# A nanobody against a viral endonuclease

The target is an endonuclease from Prokaryotic dsDNA virus sp.

Target sequence: MSIRFENKKDLERENKAVSFFCKLYGFTFKKLGDNDVDFAIIKNNRIICYLEVKGRNRYLNDCYPLPVAIRKLLKLSDKRLNPVMLWACYDGIIFSRVELLKGEIKTGGRKPRVGSTNDIEIMAYYDKDKNLIEVKYEMQKL

Starting nanobody, numbered sequentially along the chain: DVQLVESGGGLVQPGGSLRLSCAASESISDSDVLAWYRQGPGEQRELVAVIFVGGRTTYADSVKGRFTISRDNAKNMVYLLMSNLRPEDTAVYYCNRELGDPWGQGTQVTVSS

Here is the predicted structure of the unmutated complex.
């Protein structure tokens, strides 16, 4: 039986990213269950889109290509969800509506780490293109 | 939902300027996110400029320093001021409010001598 765990810093970065995305648009969000897309994005009591977020342990200037497991993209296959994919980098976010993503599909996997199993999955890889929106976090100002 | 109607396109020489307008069918406010997109011949639609809640703007790299997005809430208008136009700016330009809004007809910009 495999053991999976999540890094606390990864969760914090993802939460910051979703909060920042929502602040940019004037949206709110609700986290959905573990078997669902990560978030429902809400304005005026209406769901605007569904959002999947993935941490990216890179800066915006050094994060491409962007990898996503196909199993995550399958959660986003229903066009009625108006799905958005969001990557949480160290210094900002990258996002796009899933219908606009153009990527290369190939096998990939994660390198082993303490407490995890080595996984091989089918992955999509997204190069920088015109449909990926990058927004850098702001510097603090007085 | 809200209908957005683009206008102000036309034929312009390289180095010229145009201002595109987008009229909204309902009131717009500072809480609305407004964007311009474009689609060139045989290309996918691409983001050009966004004005977010609070007035923060983002531009495609290809137009930074040349294009300016703005809004006039009293007139229910969004603008794209384009300067130093290049042949590669030739496209149909669309405006959009919030994620997932339907696309309008757009306005054609042609940059050619």
């Amino acid at each position: 039986m495999s053991i999976r765990f999540e890094n606390k810093k990864d969760l914090e970065r993802e939460n910051k990213a979703v909060s920042f995305f929502c602040k940019l648009y004037g949206f709110t969000f609700k986290k959905l269950g573990d078997n669902d897309v990560d978030f429902a994005i809400i304005k005026n009591n209406r769901i605007i889109c569904y959002l999947e977020v993935k941490g990216r342990n890179r800066y915006l200037n050094d994060c491409y290509p962007l990898p996503v497991a196909i199993r995550k993209l399958l959660k986003l296959s229903d066009k009625r969800l108006n799905p958005v994919m969001l990557w949480a980098c160290y210094d900002g976010i990258i996002f796009s509506r899933v219908e606009l993503l153009k990527g290369e599909i190939k096998t990939g996997g994660r390198k082993p780490r303490v407490g995890s199993t080595n996984d091989i999955e089918i992955m999509a890889y997204y190069d920088k293109d015109k449909n990926l929106i990058e927004v850098k976090y702001e510097m603090q100002k007085l | 939902d809200v209908q957005l109607v683009e206008s102000g396109g036309g034929l312009v020489q390289p180095g010229g300027s145009l201002r595109l307008s987008c009229a909204a069918s309902e009131s717009i406010s500072d809480s609305d996110v407004l964007a311009w997109y474009r689609q060139g011949p045989g290309e996918q639609r691409e983001l050009v400029a966004v004005i977010f809640v609070g007035g923060r703007t983002t531009y495609a790299d290809s137009v930074k320093g040349r294009f300016t997005i703005s809004r006039d809430n009293a007139k229910n208008m969004v603008y794209l001021l384009m300067s130093n136009l290049r042949p590669e700016d030739t496209a149909v330009y669309y405006c959009n409010r919030e994620l997932g809004d339907p696309w309008g007809q757009g306005t054609q910009v042609t940059v050619s001598s």

None of these binders was made or tested, so every structure and outcome here is a prediction.

## CDR2 and CDR1

Q: In the first round, what happens when the binder's CDR2 takes the substitution glycine 55 to asparagine?

A: Predicted binding is essentially unchanged, so the starting design remains the incumbent, the best so far. Neither residue holds a steady contact with the target, which probably explains the indifference.

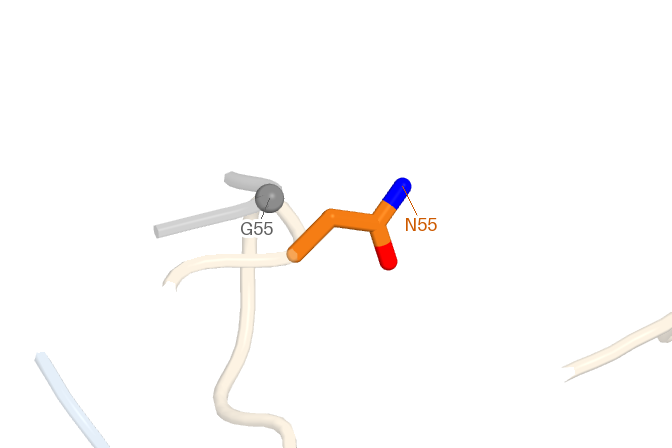
Glycine 55 to asparagine, with no target residue near enough to draw; close-ups show old side chains in gray, new ones in orange and target residues in blue. The close-ups each come from a single predicted structure, whose polar contacts are dashed; the text counts only contacts that most of the models share.

Q: What about phenylalanine 52 to leucine, also in CDR2?

A: This brings a large predicted loss. Phe52 rests against the target's helical Leu24 and Tyr25 and against Val135 on a strand, whereas the leucine variant has no reliable placement. In this binding arrangement, spanning helix and strand may take the reach of an aromatic ring.

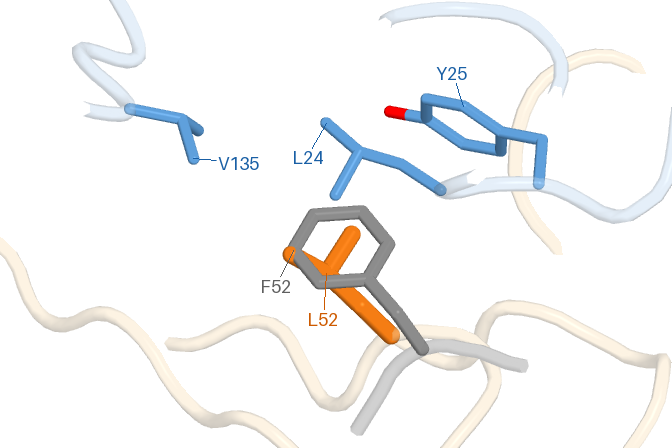
Phenylalanine 52 to leucine, beside target Leu24, Tyr25 and Val135.

Q: How do serine 31 to valine and valine 33 to leucine in CDR1 fare with glycine 100 to arginine in CDR3?

A: The predicted loss is large. In the incumbent, the Ser31 backbone hydrogen-bonds to target Lys43, Val33 leans on target Tyr25, and Gly100 grazes target Arg97. The variant cannot be placed with confidence. Repulsion between the arginines is conceivable, but no substitution is isolated.

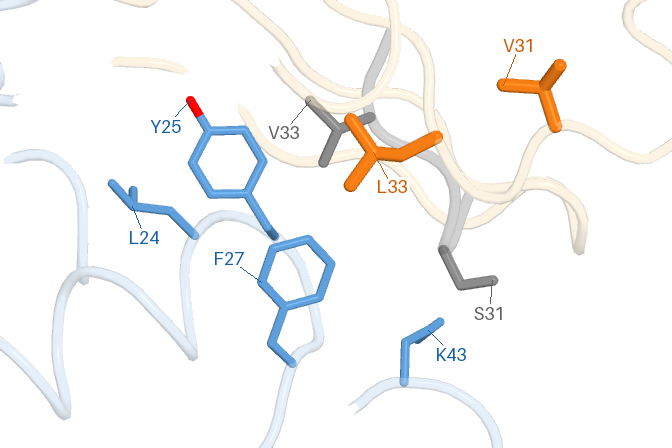
Valine 33 to leucine and serine 31 to valine, with target Leu24, Tyr25, Phe27 and Lys43.

Q: And aspartate 32 to serine and valine 33 to glycine in CDR1, plus valine 53 to tryptophan in CDR2?

A: A large predicted loss follows, with no dependable model of the complex. Binder Val53 normally nestles against target Leu24 and Tyr25 and shares a backbone hydrogen bond with Leu24. Tryptophan could crowd that fit, while glycine removes another side chain from Tyr25. Serine also erases a negative charge near target Lys43, so blame cannot be assigned.

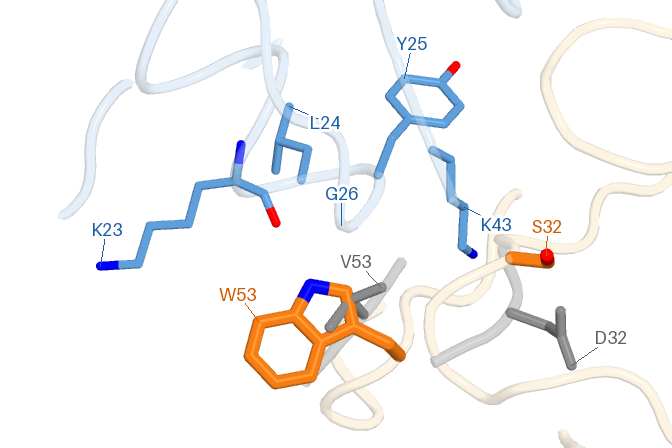
Valine 53 to tryptophan and aspartate 32 to serine, overlaid on the incumbent's pose near target Leu24, Tyr25 and Lys43.

## The loops around target Tyr25

Q: What comes of valine 33 to methionine, phenylalanine 52 to isoleucine and leucine 99 to isoleucine, one in each CDR?

A: There is no appreciable predicted change, and the incumbent stays. The binder adopts a different pose, with Met33 still on target Tyr25 and Ile99 keeping leucine's partners, target Phe21, Tyr25 and Phe27. Ile52 retains only Tyr25. Phe52 is thus replaceable in this combination, perhaps because the hydrophobic side chains find another fit.

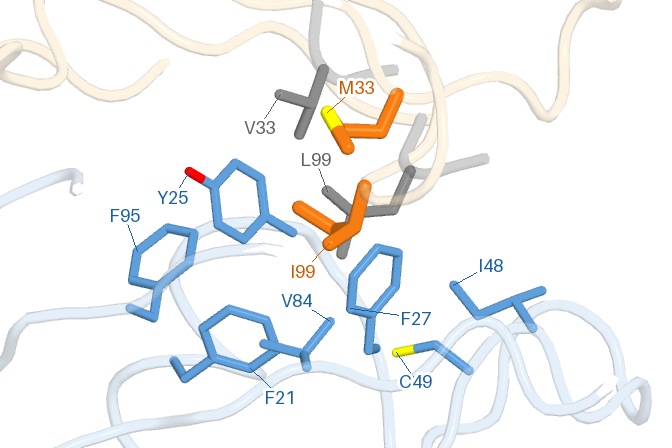
Leucine 99 to isoleucine and valine 33 to methionine, among target residues including Phe21, Tyr25 and Phe27.

Q: What does aspartate 32 to proline do in CDR1?

A: It causes a large predicted loss. Asp32 only brushes target Lys43, so direct contact hardly explains why the variant lacks a convincing pose. The aspartate may support the loop's shape or supply a useful charge, and proline could disturb either role.

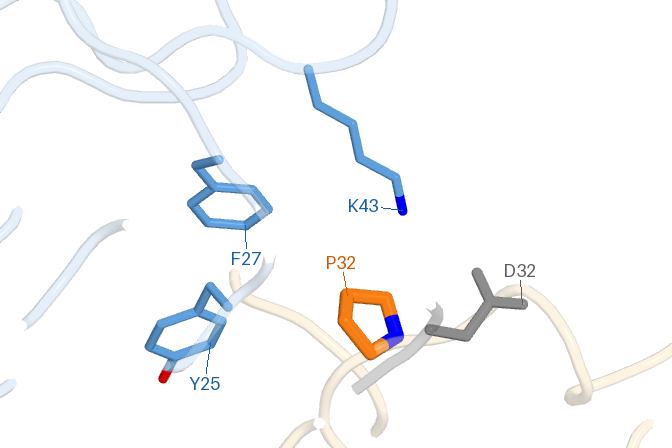
Aspartate 32 to proline, near target Tyr25, Phe27 and Lys43.

Q: Next, what of serine 31 to aspartate and valine 33 to asparagine, with glutamate 98 to valine in CDR3?

A: The round ends in a predicted loss, and the binder's placement becomes uncertain. Asparagine puts a polar amide where Val33 met the target's Tyr25 ring, a plausible cost. The other substitutions could matter too, since Ser31 bonds to target Lys43, although Glu98 has no lasting contact here.

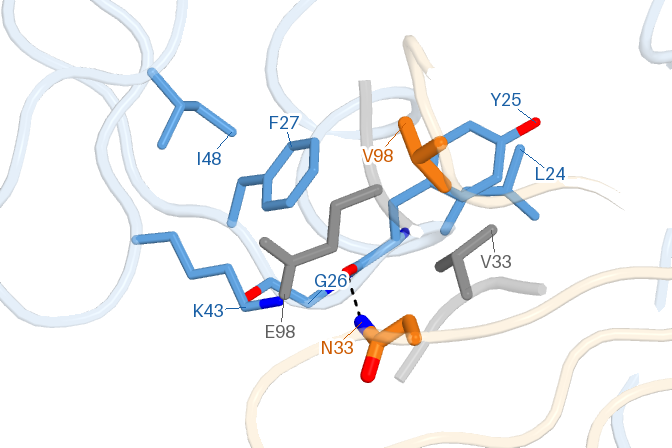
Glutamate 98 to valine and valine 33 to asparagine, with target Tyr25, Phe27, Lys43 and Ile48.

Q: How does leucine 99 to serine fare in CDR3?

A: Alone, it produces a large predicted loss. Leu99 sits against the target's aromatic Phe21, Tyr25 and Phe27, and with serine no trustworthy pose emerges. A small polar side chain probably leaves this greasy patch unfilled, whereas isoleucine covered it in round five.

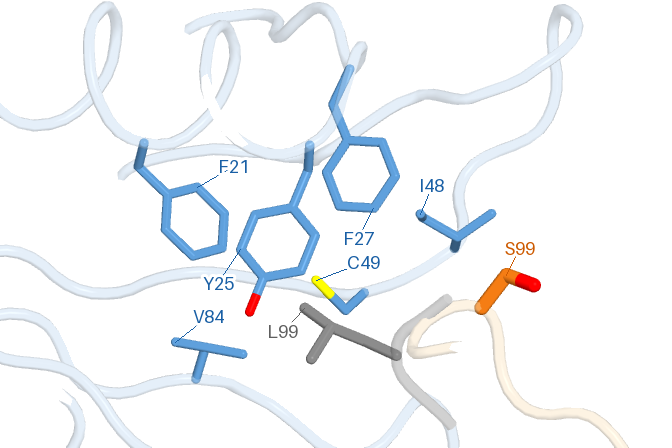
Leucine 99 to serine, facing target Phe21, Tyr25 and Phe27.

Q: What if valine 33 to isoleucine and glutamate 98 to phenylalanine accompany arginine 56 to valine in CDR2?

A: Together they give a large predicted loss. Binder Arg56 touches target Val135, hydrogen-bonds to the Lys136 backbone and forms a salt bridge with Glu138. Valine's side chain can make neither polar link, though the added bulk at 33 and 98 might also explain why no clear pose is found.

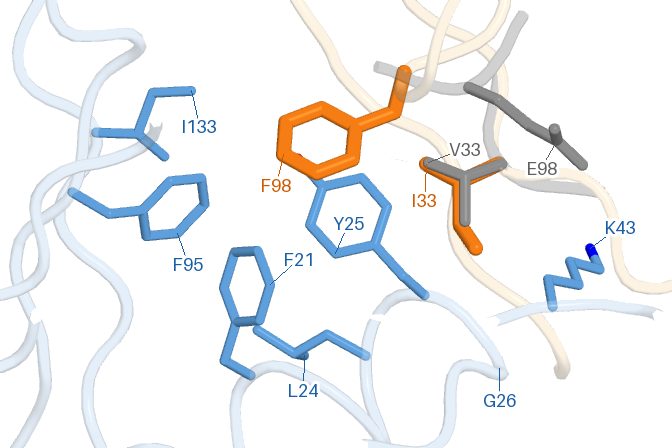
Glutamate 98 to phenylalanine and valine 33 to isoleucine, overlaid on the incumbent's pose near target Phe21, Tyr25 and Lys43.

## CDR2, CDR3 and the target's strands

Q: What results from glycine 55 to asparagine and threonine 58 to lysine in CDR2, with glycine 100 to serine in CDR3?

A: The result is a predicted gain, and all three enter the new incumbent. Thr58 merely skimmed target Glu134, while the longer Lys58 hydrogen-bonds to its backbone. Ser100 lightly touches target Ile48, and Asn55 remains unengaged.

Binder Leu99 adds a backbone hydrogen bond to target Asn82 and contact with Val84, though the Phe52 contact with target Val135 and the Arg56 bridge to target Glu138 lapse. Asn55 was neutral alone, so Lys58 or Ser100 probably contributes, but neither is isolated.

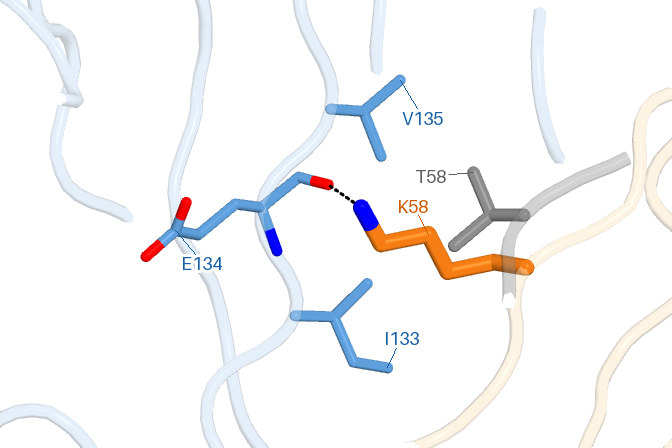
Threonine 58 to lysine, alongside target Ile133, Glu134 and Val135.

Q: What does glutamate 98 to aspartate do in this CDR3?

A: Another predicted gain makes this variant the incumbent. In the previous one, Glu98 had come to engage target Tyr25 and Arg97. The shorter Asp98 instead lies against target Phe27 and Lys43, forming a salt bridge with the lysine.

Binder Asp101 now pairs with target Arg97, and Phe52 and Arg56 recover their lapsed contacts. Binder Leu47 loses a backbone bond to target Asn131, and Leu99 leaves target Val84. The benefit may come from giving each of these two positive target residues an acidic partner.

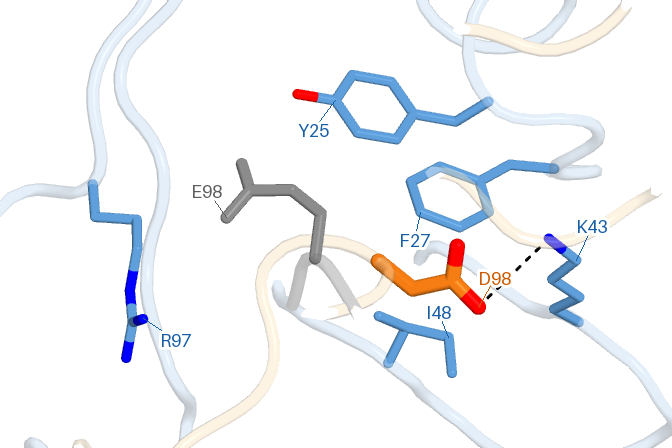
Glutamate 98 to aspartate, with target Tyr25, Phe27, Lys43 and Arg97.

Q: How about phenylalanine 52 to methionine, with asparagine 96 to glutamine and leucine 99 to phenylalanine in CDR3?

A: This trio incurs a large predicted loss. Met52 keeps only target Tyr25, and Gln96 loses a faint contact with target Arg97. Phe99 reaches target Cys49, Val84 and Phe95 but gives up Arg97 and the Asn82 bond. Binder Asp101 and Trp103 also leave Arg97, suggesting that extra hydrophobic contact does not compensate for these combined disruptions.

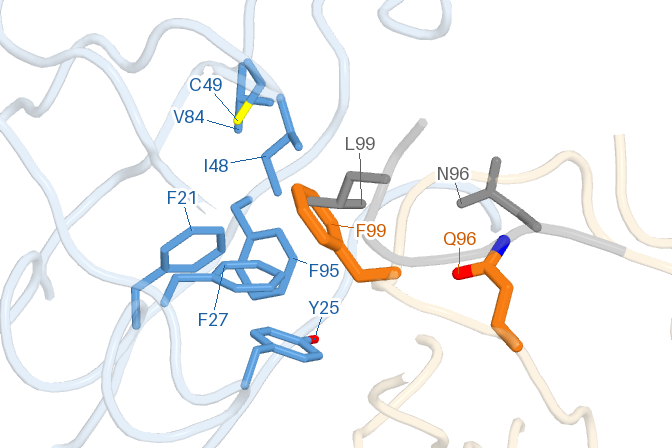
Leucine 99 to phenylalanine and asparagine 96 to glutamine, near target Phe21, Tyr25, Val84 and Phe95.

## CDR1 and the other loops at the interface

Q: What happens with aspartate 32 to arginine?

A: A large loss is predicted. Arg32 lies on target Leu24 and Tyr25 and hydrogen-bonds to the backbones of Lys23 and Leu24, but the pose shifts. The binder's framework gains contacts, while Ser31 loses target Lys43, Phe52 loses Tyr25, and Val53 loses its backbone bond to Leu24. The new contacts seem a poor trade for the old.

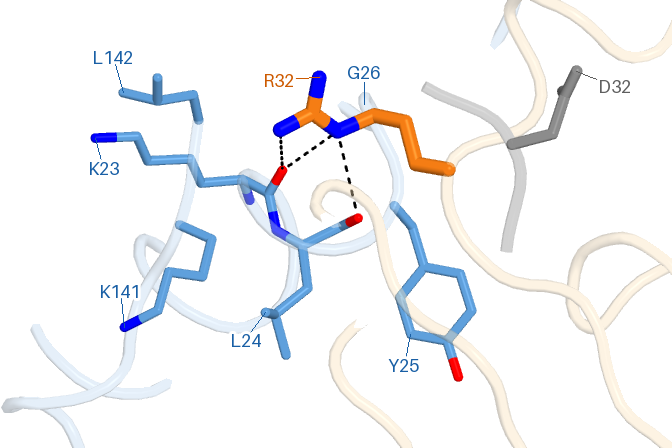
Aspartate 32 to arginine, with the incumbent overlaid on the new pose near target Lys23, Leu24 and Tyr25.

Q: And aspartate 32 to tyrosine?

A: Here too the predicted loss is large, and no credible pose appears. Three very different single replacements suggest that aspartate's compact shape or negative charge matters more than its glancing contact with target Lys43 implies.

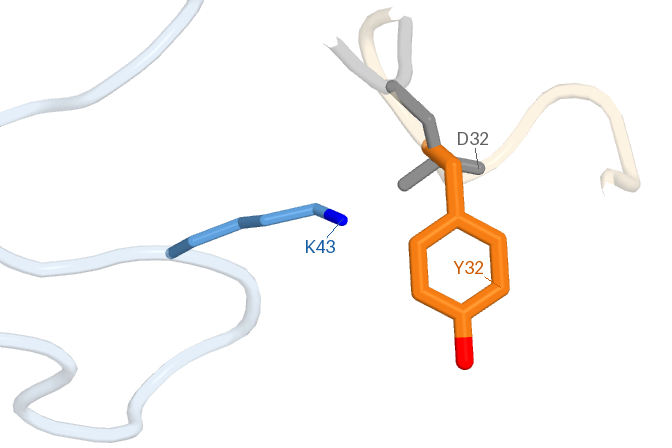
Aspartate 32 to tyrosine, beside target Lys43.

Q: What do glutamate 26 to serine and serine 31 to proline in CDR1 do alongside phenylalanine 52 to histidine?

A: They lead to a large predicted loss. The pose changes, with binder position 26 still unengaged and Pro31 keeping the backbone bond to target Lys43. The more polar His52 meets target Tyr25 and Gly26 but abandons Leu24 and Val135, a possible contributor that this round cannot separate out.

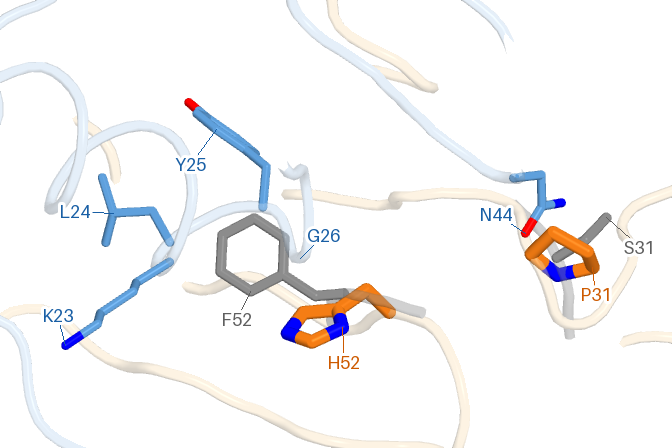
Phenylalanine 52 to histidine and serine 31 to proline, with the incumbent overlaid on the new pose near target Leu24, Tyr25 and Gly26.

Q: What about lysine 58 to serine, with aspartate 98 to glutamate and aspartate 101 to proline in CDR3?

A: The outcome is a large predicted loss. Ser58 only skims target Ile133 and Glu134, where lysine made firm contact. Pro101 touches target Asn82 but forfeits the Arg97 salt bridge. Glu98 keeps aspartate's contacts, including the bridge to target Lys43, so the contacts point toward positions 58 and 101 without clearing 98.

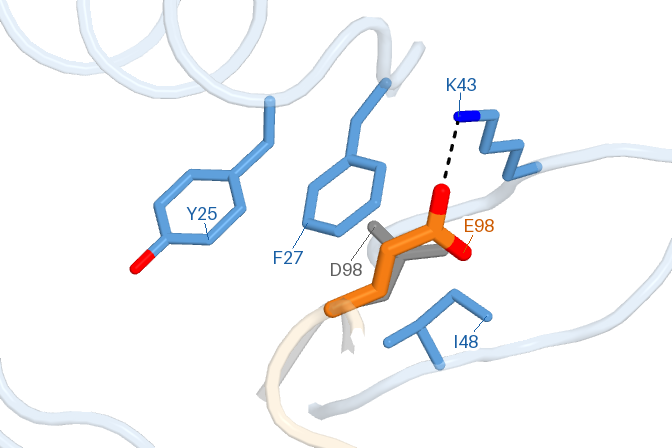
Aspartate 98 to glutamate, with target Tyr25, Phe27, Lys43 and Ile48.

## The whole interface

The best design comes from round eleven and carries Asn55, Lys58, Asp98 and Ser100. It shows a large predicted gain over the start, with a moderately confident modelled interface.

Final sequence: DVQLVESGGGLVQPGGSLRLSCAASESISDSDVLAWYRQGPGEQRELVAVIFVGNRTKYADSVKGRFTISRDNAKNMVYLLMSNLRPEDTAVYYCNRDLSDPWGQGTQVTVSS

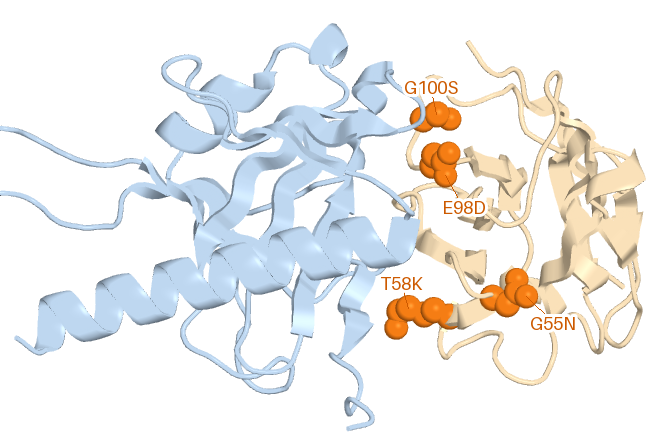
The final complex, with the target in pale blue, the binder in pale orange and side chains that differ from the start as orange spheres.

The predictions favor hydrophobic cover around target Tyr25 from binder Val33, Phe52, Val53 and Leu99. The best-supported choices are phenylalanine at 52, spanning target Leu24 and Val135, and a medium-sized aliphatic side chain at 99, against target Phe21.

Around that core they favor complementary charges: binder Asp98 for target Lys43, Asp101 for target Arg97 and Arg56 for target Glu138, with Lys58 reaching the target's Glu134 backbone. Of these, only Asp98 is supported by a single substitution.

They argue against serine at binder position 99, leucine at 52, and proline, arginine or tyrosine at 32. Added contacts that displace the backbone hydrogen bonds from binder positions 31 and 53 also look best avoided.